# Reviewing a minibinder against a Bacillota AAA family ATPase

Target, an AAA family ATPase from Bacillota (possibly a single domain): AKGGVLFVDEAYSITENEHSDSYGRECLTELTKALEDYRNDLVVIVAGYTEPMKIFFESNPGLKSRFNTFIEFPDYTAFELMEILYNMCLKNDYMLTPTAKEKLQDILRAKVAYKNDEFANGRLVRNIYDDIIMNQARRLINVDNPTKGELMQILDEDVSY

Starting minibinder, 89 residues: MSRLKYGNVEMIDLDLDIDKDDDDADNTLEIFVLLDGELYEAIFNLDLREDGFAEIIDVEDEDEFPEEVREFIEFLLNPRGKRIVLLIN

The site centred on the target's β-strands at Val5–Asp9, Leu42–Tyr49 and Thr69–Glu72. Around them lay loops and helices, including a basic patch at Arg123 and Arg126. All structures and outcomes here were computed rather than measured, so every statement about binding is a prediction drawn from a modelled interface. The starting design, the first running best, could not be placed reliably on the target.

## The binder's second and sixth strands

Ile84Gln + Leu86Tyr ranked about level with the start. Both mutations put more polar side chains on the binder's sixth strand, but neither design had a dependable pose from which to read contacts. They were not kept.

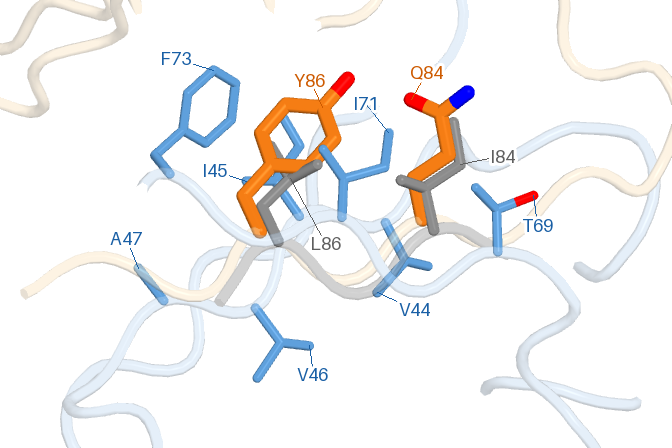
Ile84Gln + Leu86Tyr near target Val44, Ile45, Ala47, Thr69, Ile71 and Phe73, with old side chains in gray, new ones in orange and target residues in blue. These views use one predicted model apiece and draw its polar contacts as dashes; only those that persist from model to model count as bonds in the text.

Leu14Phe was predicted to boost binding and became the running best. The binder now had a credible pose, with Phe14, on its second strand, resting against target Ala47 and Phe73. Alanine's small side chain leaves room above a sheet, and the larger ring plausibly filled that space while meeting an aromatic neighbour.

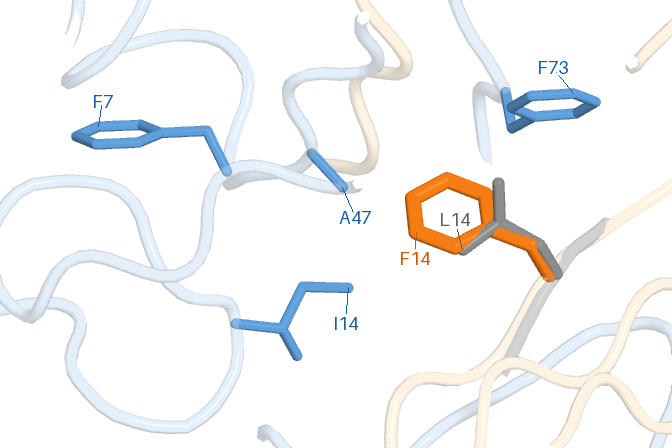
Leu14Phe with target Phe7, Ile14, Ala47 and Phe73.

Leu29Phe + Gly81Asn + Arg83Asn + Ile84Tyr scored above the running best and replaced it. On the third strand, Phe29 reached target Phe7, where leucine had made no consistent contact. Asn83 gave up arginine's packing on target Leu35 and Arg39 but hydrogen-bonded to the backbone of target Val44 and Arg66. Tyr84 kept its strand pairing and added target Ile45, while Asn81 lost glycine's backbone bond to target Asn68. New aromatic packing and a well-placed amide may have helped, though this variant could not apportion the credit.

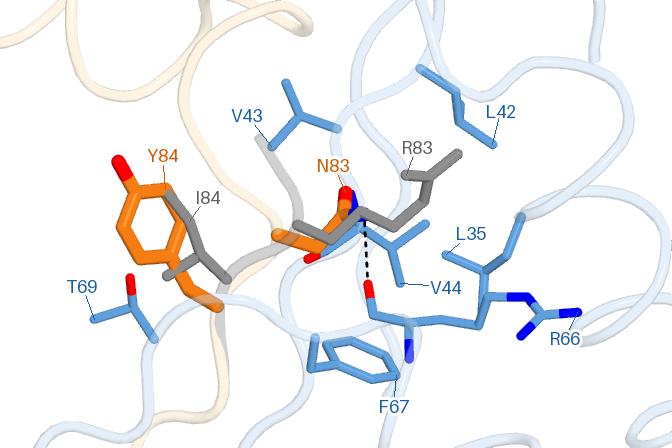
Arg83Asn + Ile84Tyr among target Leu35, Val43, Val44, Arg66, Phe67 and Thr69.

Asn78Gln + Lys82Ala made no appreciable difference to the ranking and was set aside. Either amide at binder loop position 78 only grazed target Val43. Ala82 lost lysine's packing on target Asn68 and its hydrogen bond to target Thr69, suggesting that those contacts contributed little.

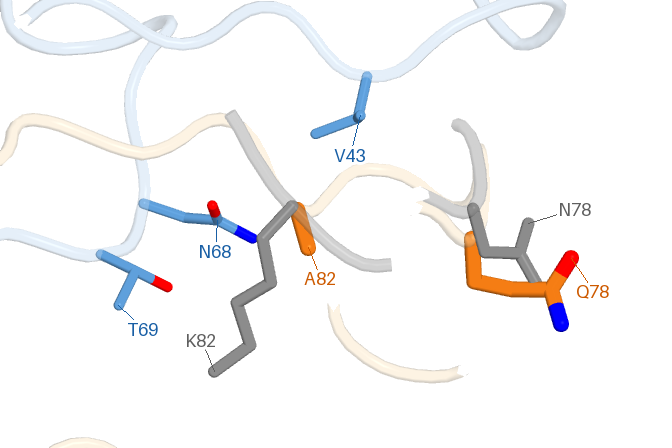
Asn78Gln + Lys82Ala beside target Val43, Asn68 and Thr69.

The predicted effect of Leu16Ser + Lys20Arg was positive, and both were carried forward. Leu16, on the second strand, had lain against target Phe7, Asp9 and Ala47. Serine stayed on Phe7 and hydrogen-bonded to Asp9, offering the carboxylate a polar partner in place of a hydrocarbon. Binder Phe29 also reached target Ile45. Loop residue Arg20 made no lasting contact, so serine was the likelier contributor, although it was not tested alone.

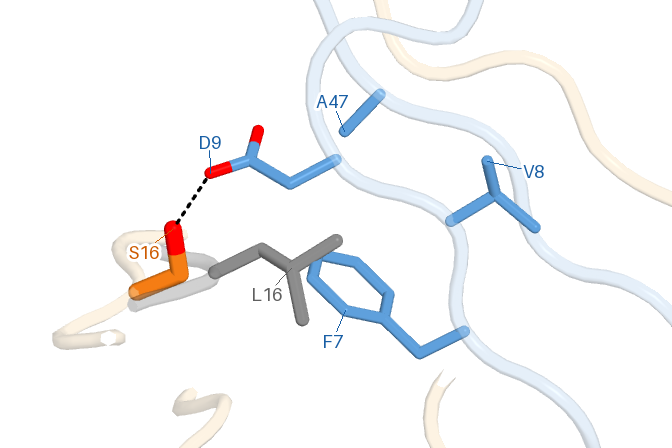
Leu16Ser with target Phe7, Val8, Asp9 and Ala47.

## Strand pairing and the sheet face

Phe32Leu + Leu39Met + Tyr84Lys + Leu86Ala ranked worse and was dropped. Leu32 and Met39 stayed near the target's basic patch, but the binder's sixth strand slipped in register. Lys84 took over contacts typical of position 83, and Ala86 paired with target Thr69 and Ile71 instead of Val46 and Gly48. Leucine's packing on target Ile45, Ala47, Ile71 and Phe73 was gone. Removing large side chains may have loosened what held the strand in place.

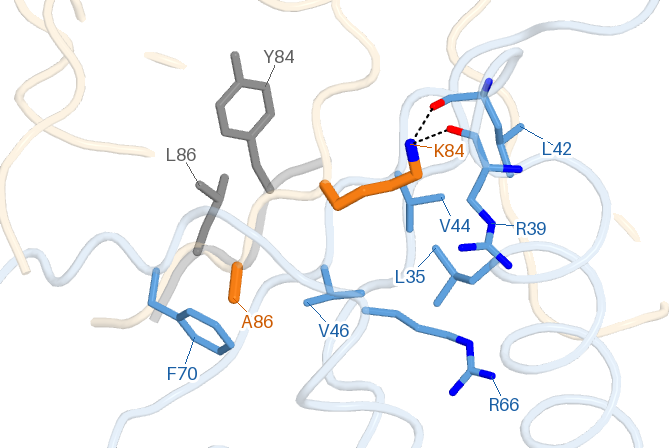
Tyr84Lys + Leu86Ala, with the old binder laid onto the new pose, near target Leu35, Arg39, Leu42, Val44, Val46 and Phe70.

Phe32Met + Glu38Arg + Pro79Asp + Leu87Gly scored below the running best, which stood. Gly87 kept the backbone pairing with target Ile71 and Phe73 but lost leucine's packing on target Thr50, Met53 and Glu72. Asp79 surrendered most of proline's contact with target Asn40–Val43. Met32 moved from target Arg123 to Arg126, and Arg38 lost contact with target Lys91, a like charge. Any of these could have contributed.

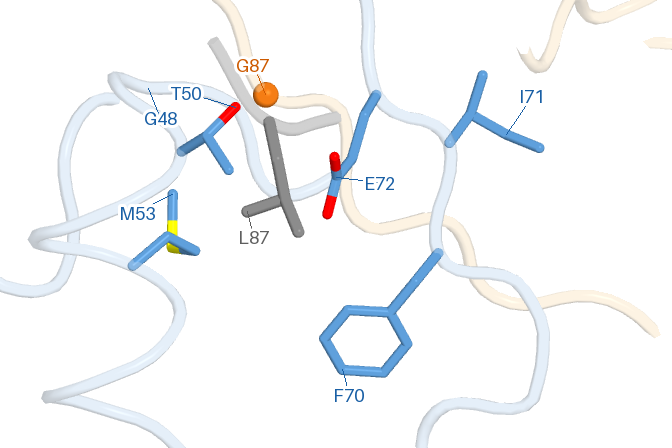
Leu87Gly with target Thr50, Met53, Ile71 and Glu72.

Leu86Phe was predicted to diminish binding and was not adopted. The ring touched the same target residues as leucine (Ile45, Ala47, Ile71 and Phe73) and kept the backbone pairing. Binder Phe29, however, lost target Ile45, so the extra bulk may have disturbed neighbouring packing in this background.

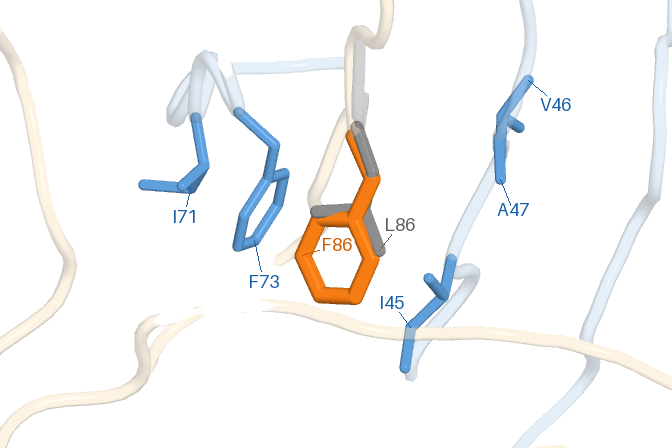
Leu86Phe against target Ile45, Ala47, Ile71 and Phe73.

Phe29Asp ranked far worse and was discarded. Aspartate still touched target Phe7 but no longer reached Ile45, and the hydrogen bond from binder Ser16 to target Asp9 disappeared. A carboxylate on this hydrophobic face would shed water without finding a compensating charge, a likely reason for so large a drop.

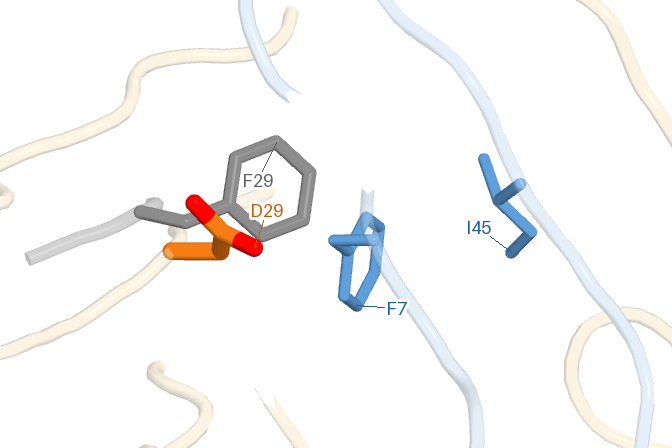
Phe29Asp beside target Phe7 and Ile45.

With Ile88Lys the predicted effect was positive, giving a new running best. Near the end of the sixth strand, lysine kept isoleucine's backbone bonds to target Gly48 and Thr50 and its packing on Tyr49. Binder Asn83 lost its backbone bonds to target Asn68 and Thr69. The contacts did not explain the gain.

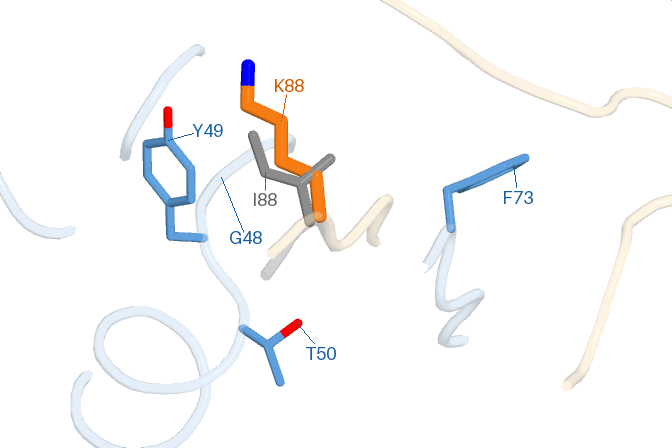
Ile88Lys with target Gly48, Tyr49, Thr50 and Phe73.

Asp51Pro + Ala54Phe scored far below the running best and was rejected. Ala54, on the binder's fifth strand, had paired with the backbone of target Phe7, whereas Phe54 held no stable contact. Loop position 51 moved from the fringe of target Tyr23 and Cys27 to Gly3 and Gly4. A rigid proline, a bulky ring or both apparently displaced this segment.

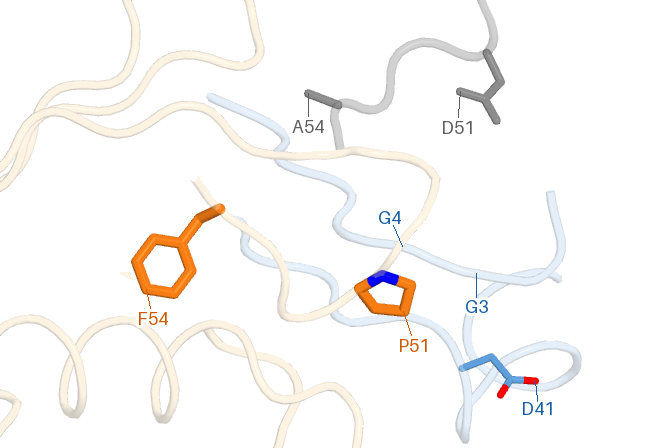
Asp51Pro + Ala54Phe, with the old binder laid onto the new pose, near target Gly3, Gly4 and Asp41.

Met11Ile + Ile18Val + Leu76Trp + Leu86Val was predicted to diminish binding sharply, and none was kept. Ile11 stayed on target Phe73, and Trp76, in the binder's helix, added target Ile71. Both valines reached less far: Val18 lost target Phe7 and Asp9, and Val86 lost target Ile45 and Ile71. Binder Phe29 also left target Ile45. Thinner packing across the sheet, or crowding by tryptophan, could account for the result.

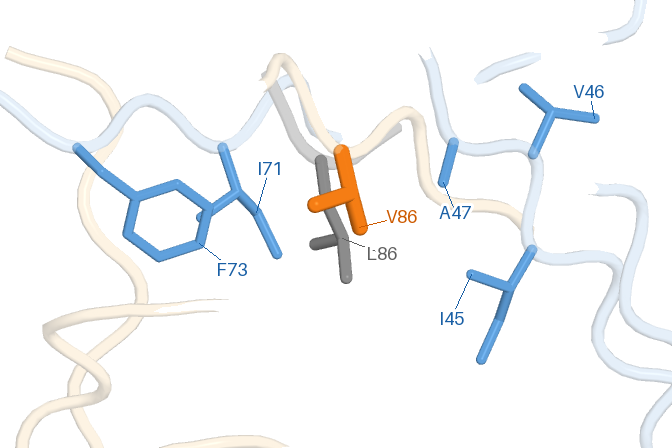
Leu86Val with target Ile45, Val46, Ala47, Ile71 and Phe73.

## The basic patch, the loops and the central strands

The predicted effect of Glu41Asp was neutral, so glutamate stayed. The shorter acid on the fourth strand exchanged a salt bridge with target Arg123 for one with Arg126. With two flexible arginines nearby, either acid could evidently find a partner.

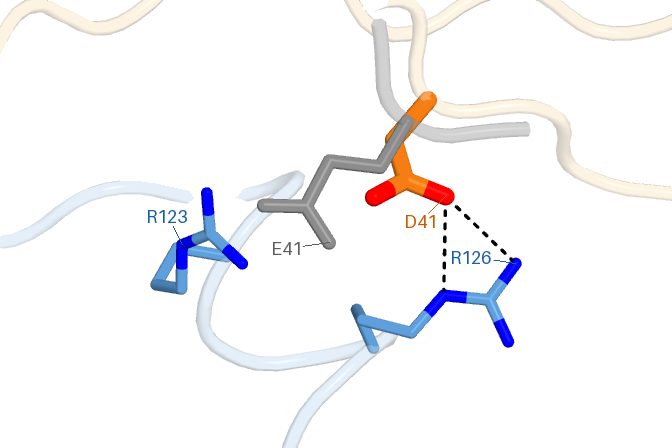
Glu41Asp with target Arg123 and Arg126.

Ser2Glu + Leu86Phe scored on a par with the running best and was not retained. Glu2, in the binder's opening loop, settled against target Ile71, which serine had only brushed, and Phe86 again matched leucine's contacts. Glu2 may have offset the earlier cost of Phe86, but the background now also held Lys88, leaving the cause open.

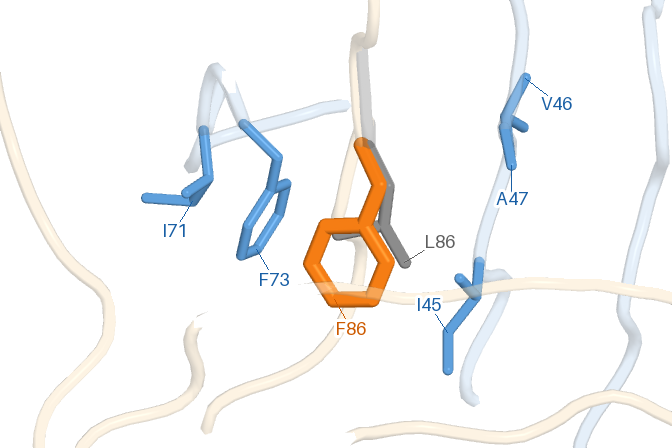
Leu86Phe with target Ile45, Val46, Ala47, Ile71 and Phe73.

Asp36Trp left predicted binding essentially unchanged and was passed over. Both residues at this binder loop position merely skimmed target Lys91. Tryptophan presumably had too little surface within reach to benefit from its size.

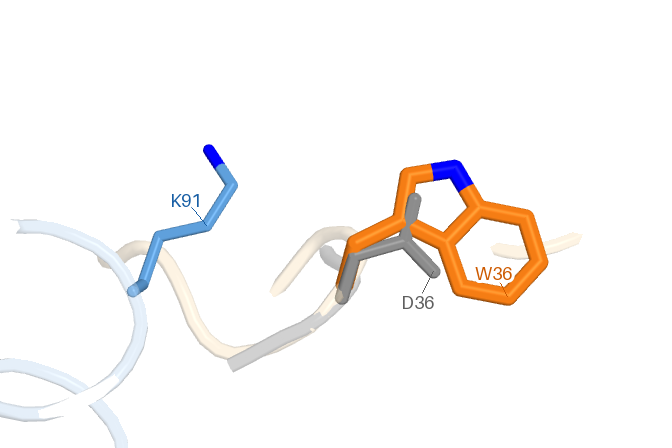
Asp36Trp near target Lys91.

Phe14Ile + Pro79Gly + Tyr84Ile + Lys88Thr ranked far worse and was abandoned. Ile14 kept target Phe73 but lost Ala47, and Gly79 let go of target Asn40–Val43 entirely. Ile84 and Thr88 preserved their predecessors' contacts, while binder Phe29 lost target Ile45. The missing packing at 14 and 79 offered a plausible explanation, but no single mutation could be blamed.

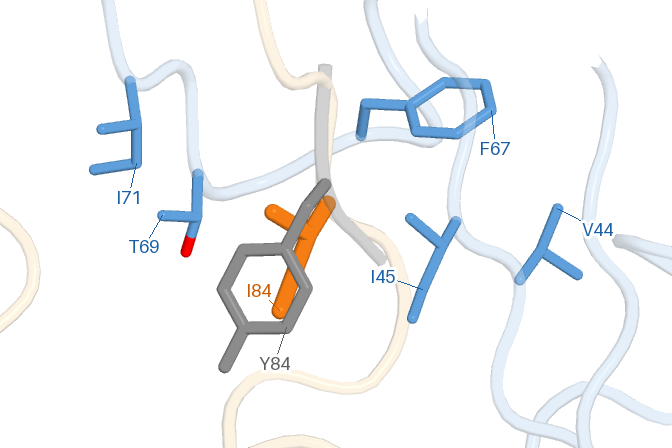
Tyr84Ile with target Val44, Ile45, Phe67, Thr69 and Ile71.

For Phe29Val the predicted effect was negative, and phenylalanine remained. Like aspartate, valine touched target Phe7 but fell short of Ile45, though the penalty was smaller. Together these variants suggested that position 29 needed both hydrophobicity and reach.

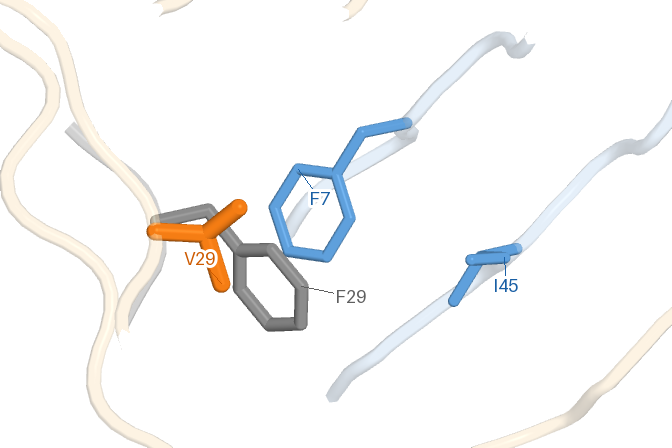
Phe29Val beside target Phe7 and Ile45.

Asn83Gln scored below the running best and was not taken up. The longer side chain lost asparagine's hydrogen bonds to the backbone of target Val44 and Arg66 and bonded to that of Leu42 instead. Backbone pairing with target Asn68 and Thr69 returned without rescuing it. Since longer arginine had also been replaced in an improved variant, asparagine's short reach probably suited this gap.

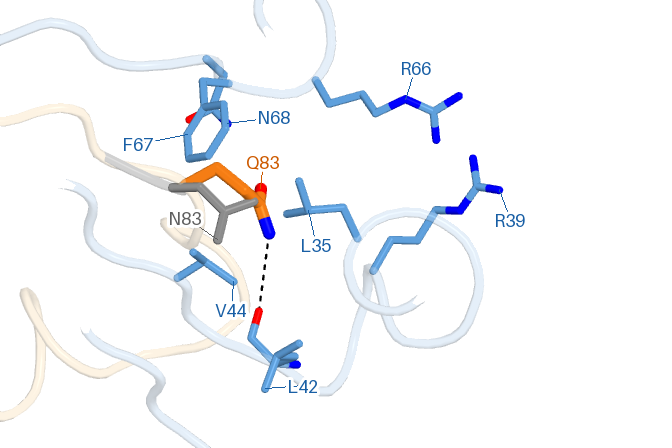
Asn83Gln among target Leu35, Leu42, Val44, Arg66, Phe67 and Asn68.

## The assembled interface

The best design overall carried Leu14Phe, Leu16Ser, Lys20Arg, Leu29Phe, Gly81Asn, Arg83Asn, Ile84Tyr and Ile88Lys. It ranked far better than the start and had a confidently predicted interface.

Final sequence: MSRLKYGNVEMIDFDSDIDRDDDDADNTFEIFVLLDGELYEAIFNLDLREDGFAEIIDVEDEDEFPEEVREFIEFLLNPRNKNYVLLKN

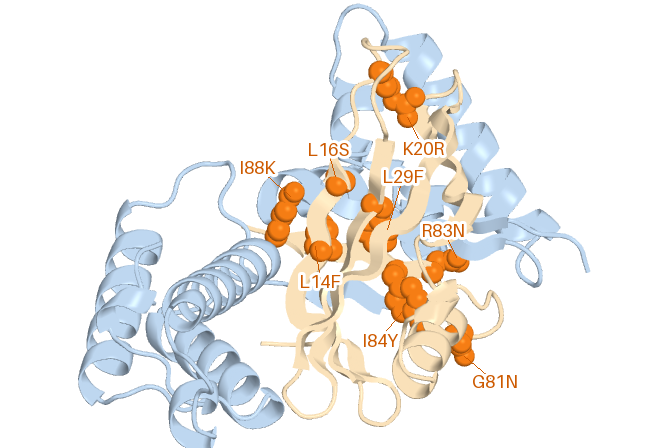
The final complex, with the target in pale blue, the binder in pale orange and side chains that differ from the start as orange spheres.

## What the predictions favored

The predictions favored a binder that joined the target's sheet. Binder residues 84–88 ran between target strands Val44–Gly48 and Thr69–Phe73, pairing with both, while binder Ala54 and Ile56 paired with target Phe7 and Val5.

Over that sheet, the favored side chains were large and hydrophobic: Phe14 on target Ala47 and Phe73, and Phe29 spanning target Phe7 and Ile45. Leucine at 86 was not bettered, and Leu87 and Pro79 supplied packing that lower-ranked combinations gave up. Polar residues suited specific partners: Asn83 for the target backbone at Val44 and Arg66, probably Ser16 for target Asp9, and either acid at 41 for the target's arginines. Lysine outranked isoleucine at 88 for reasons that stayed unclear.

The predictions argued against a small or acidic residue at 29 and a longer amide at 83. Less certainly, because these changes came in groups, they disfavored shrinking 14, 79, 86 or 87 and putting proline at 51 with a bulky residue at 54. Changes at peripheral positions 36 and 78 brought no predicted benefit.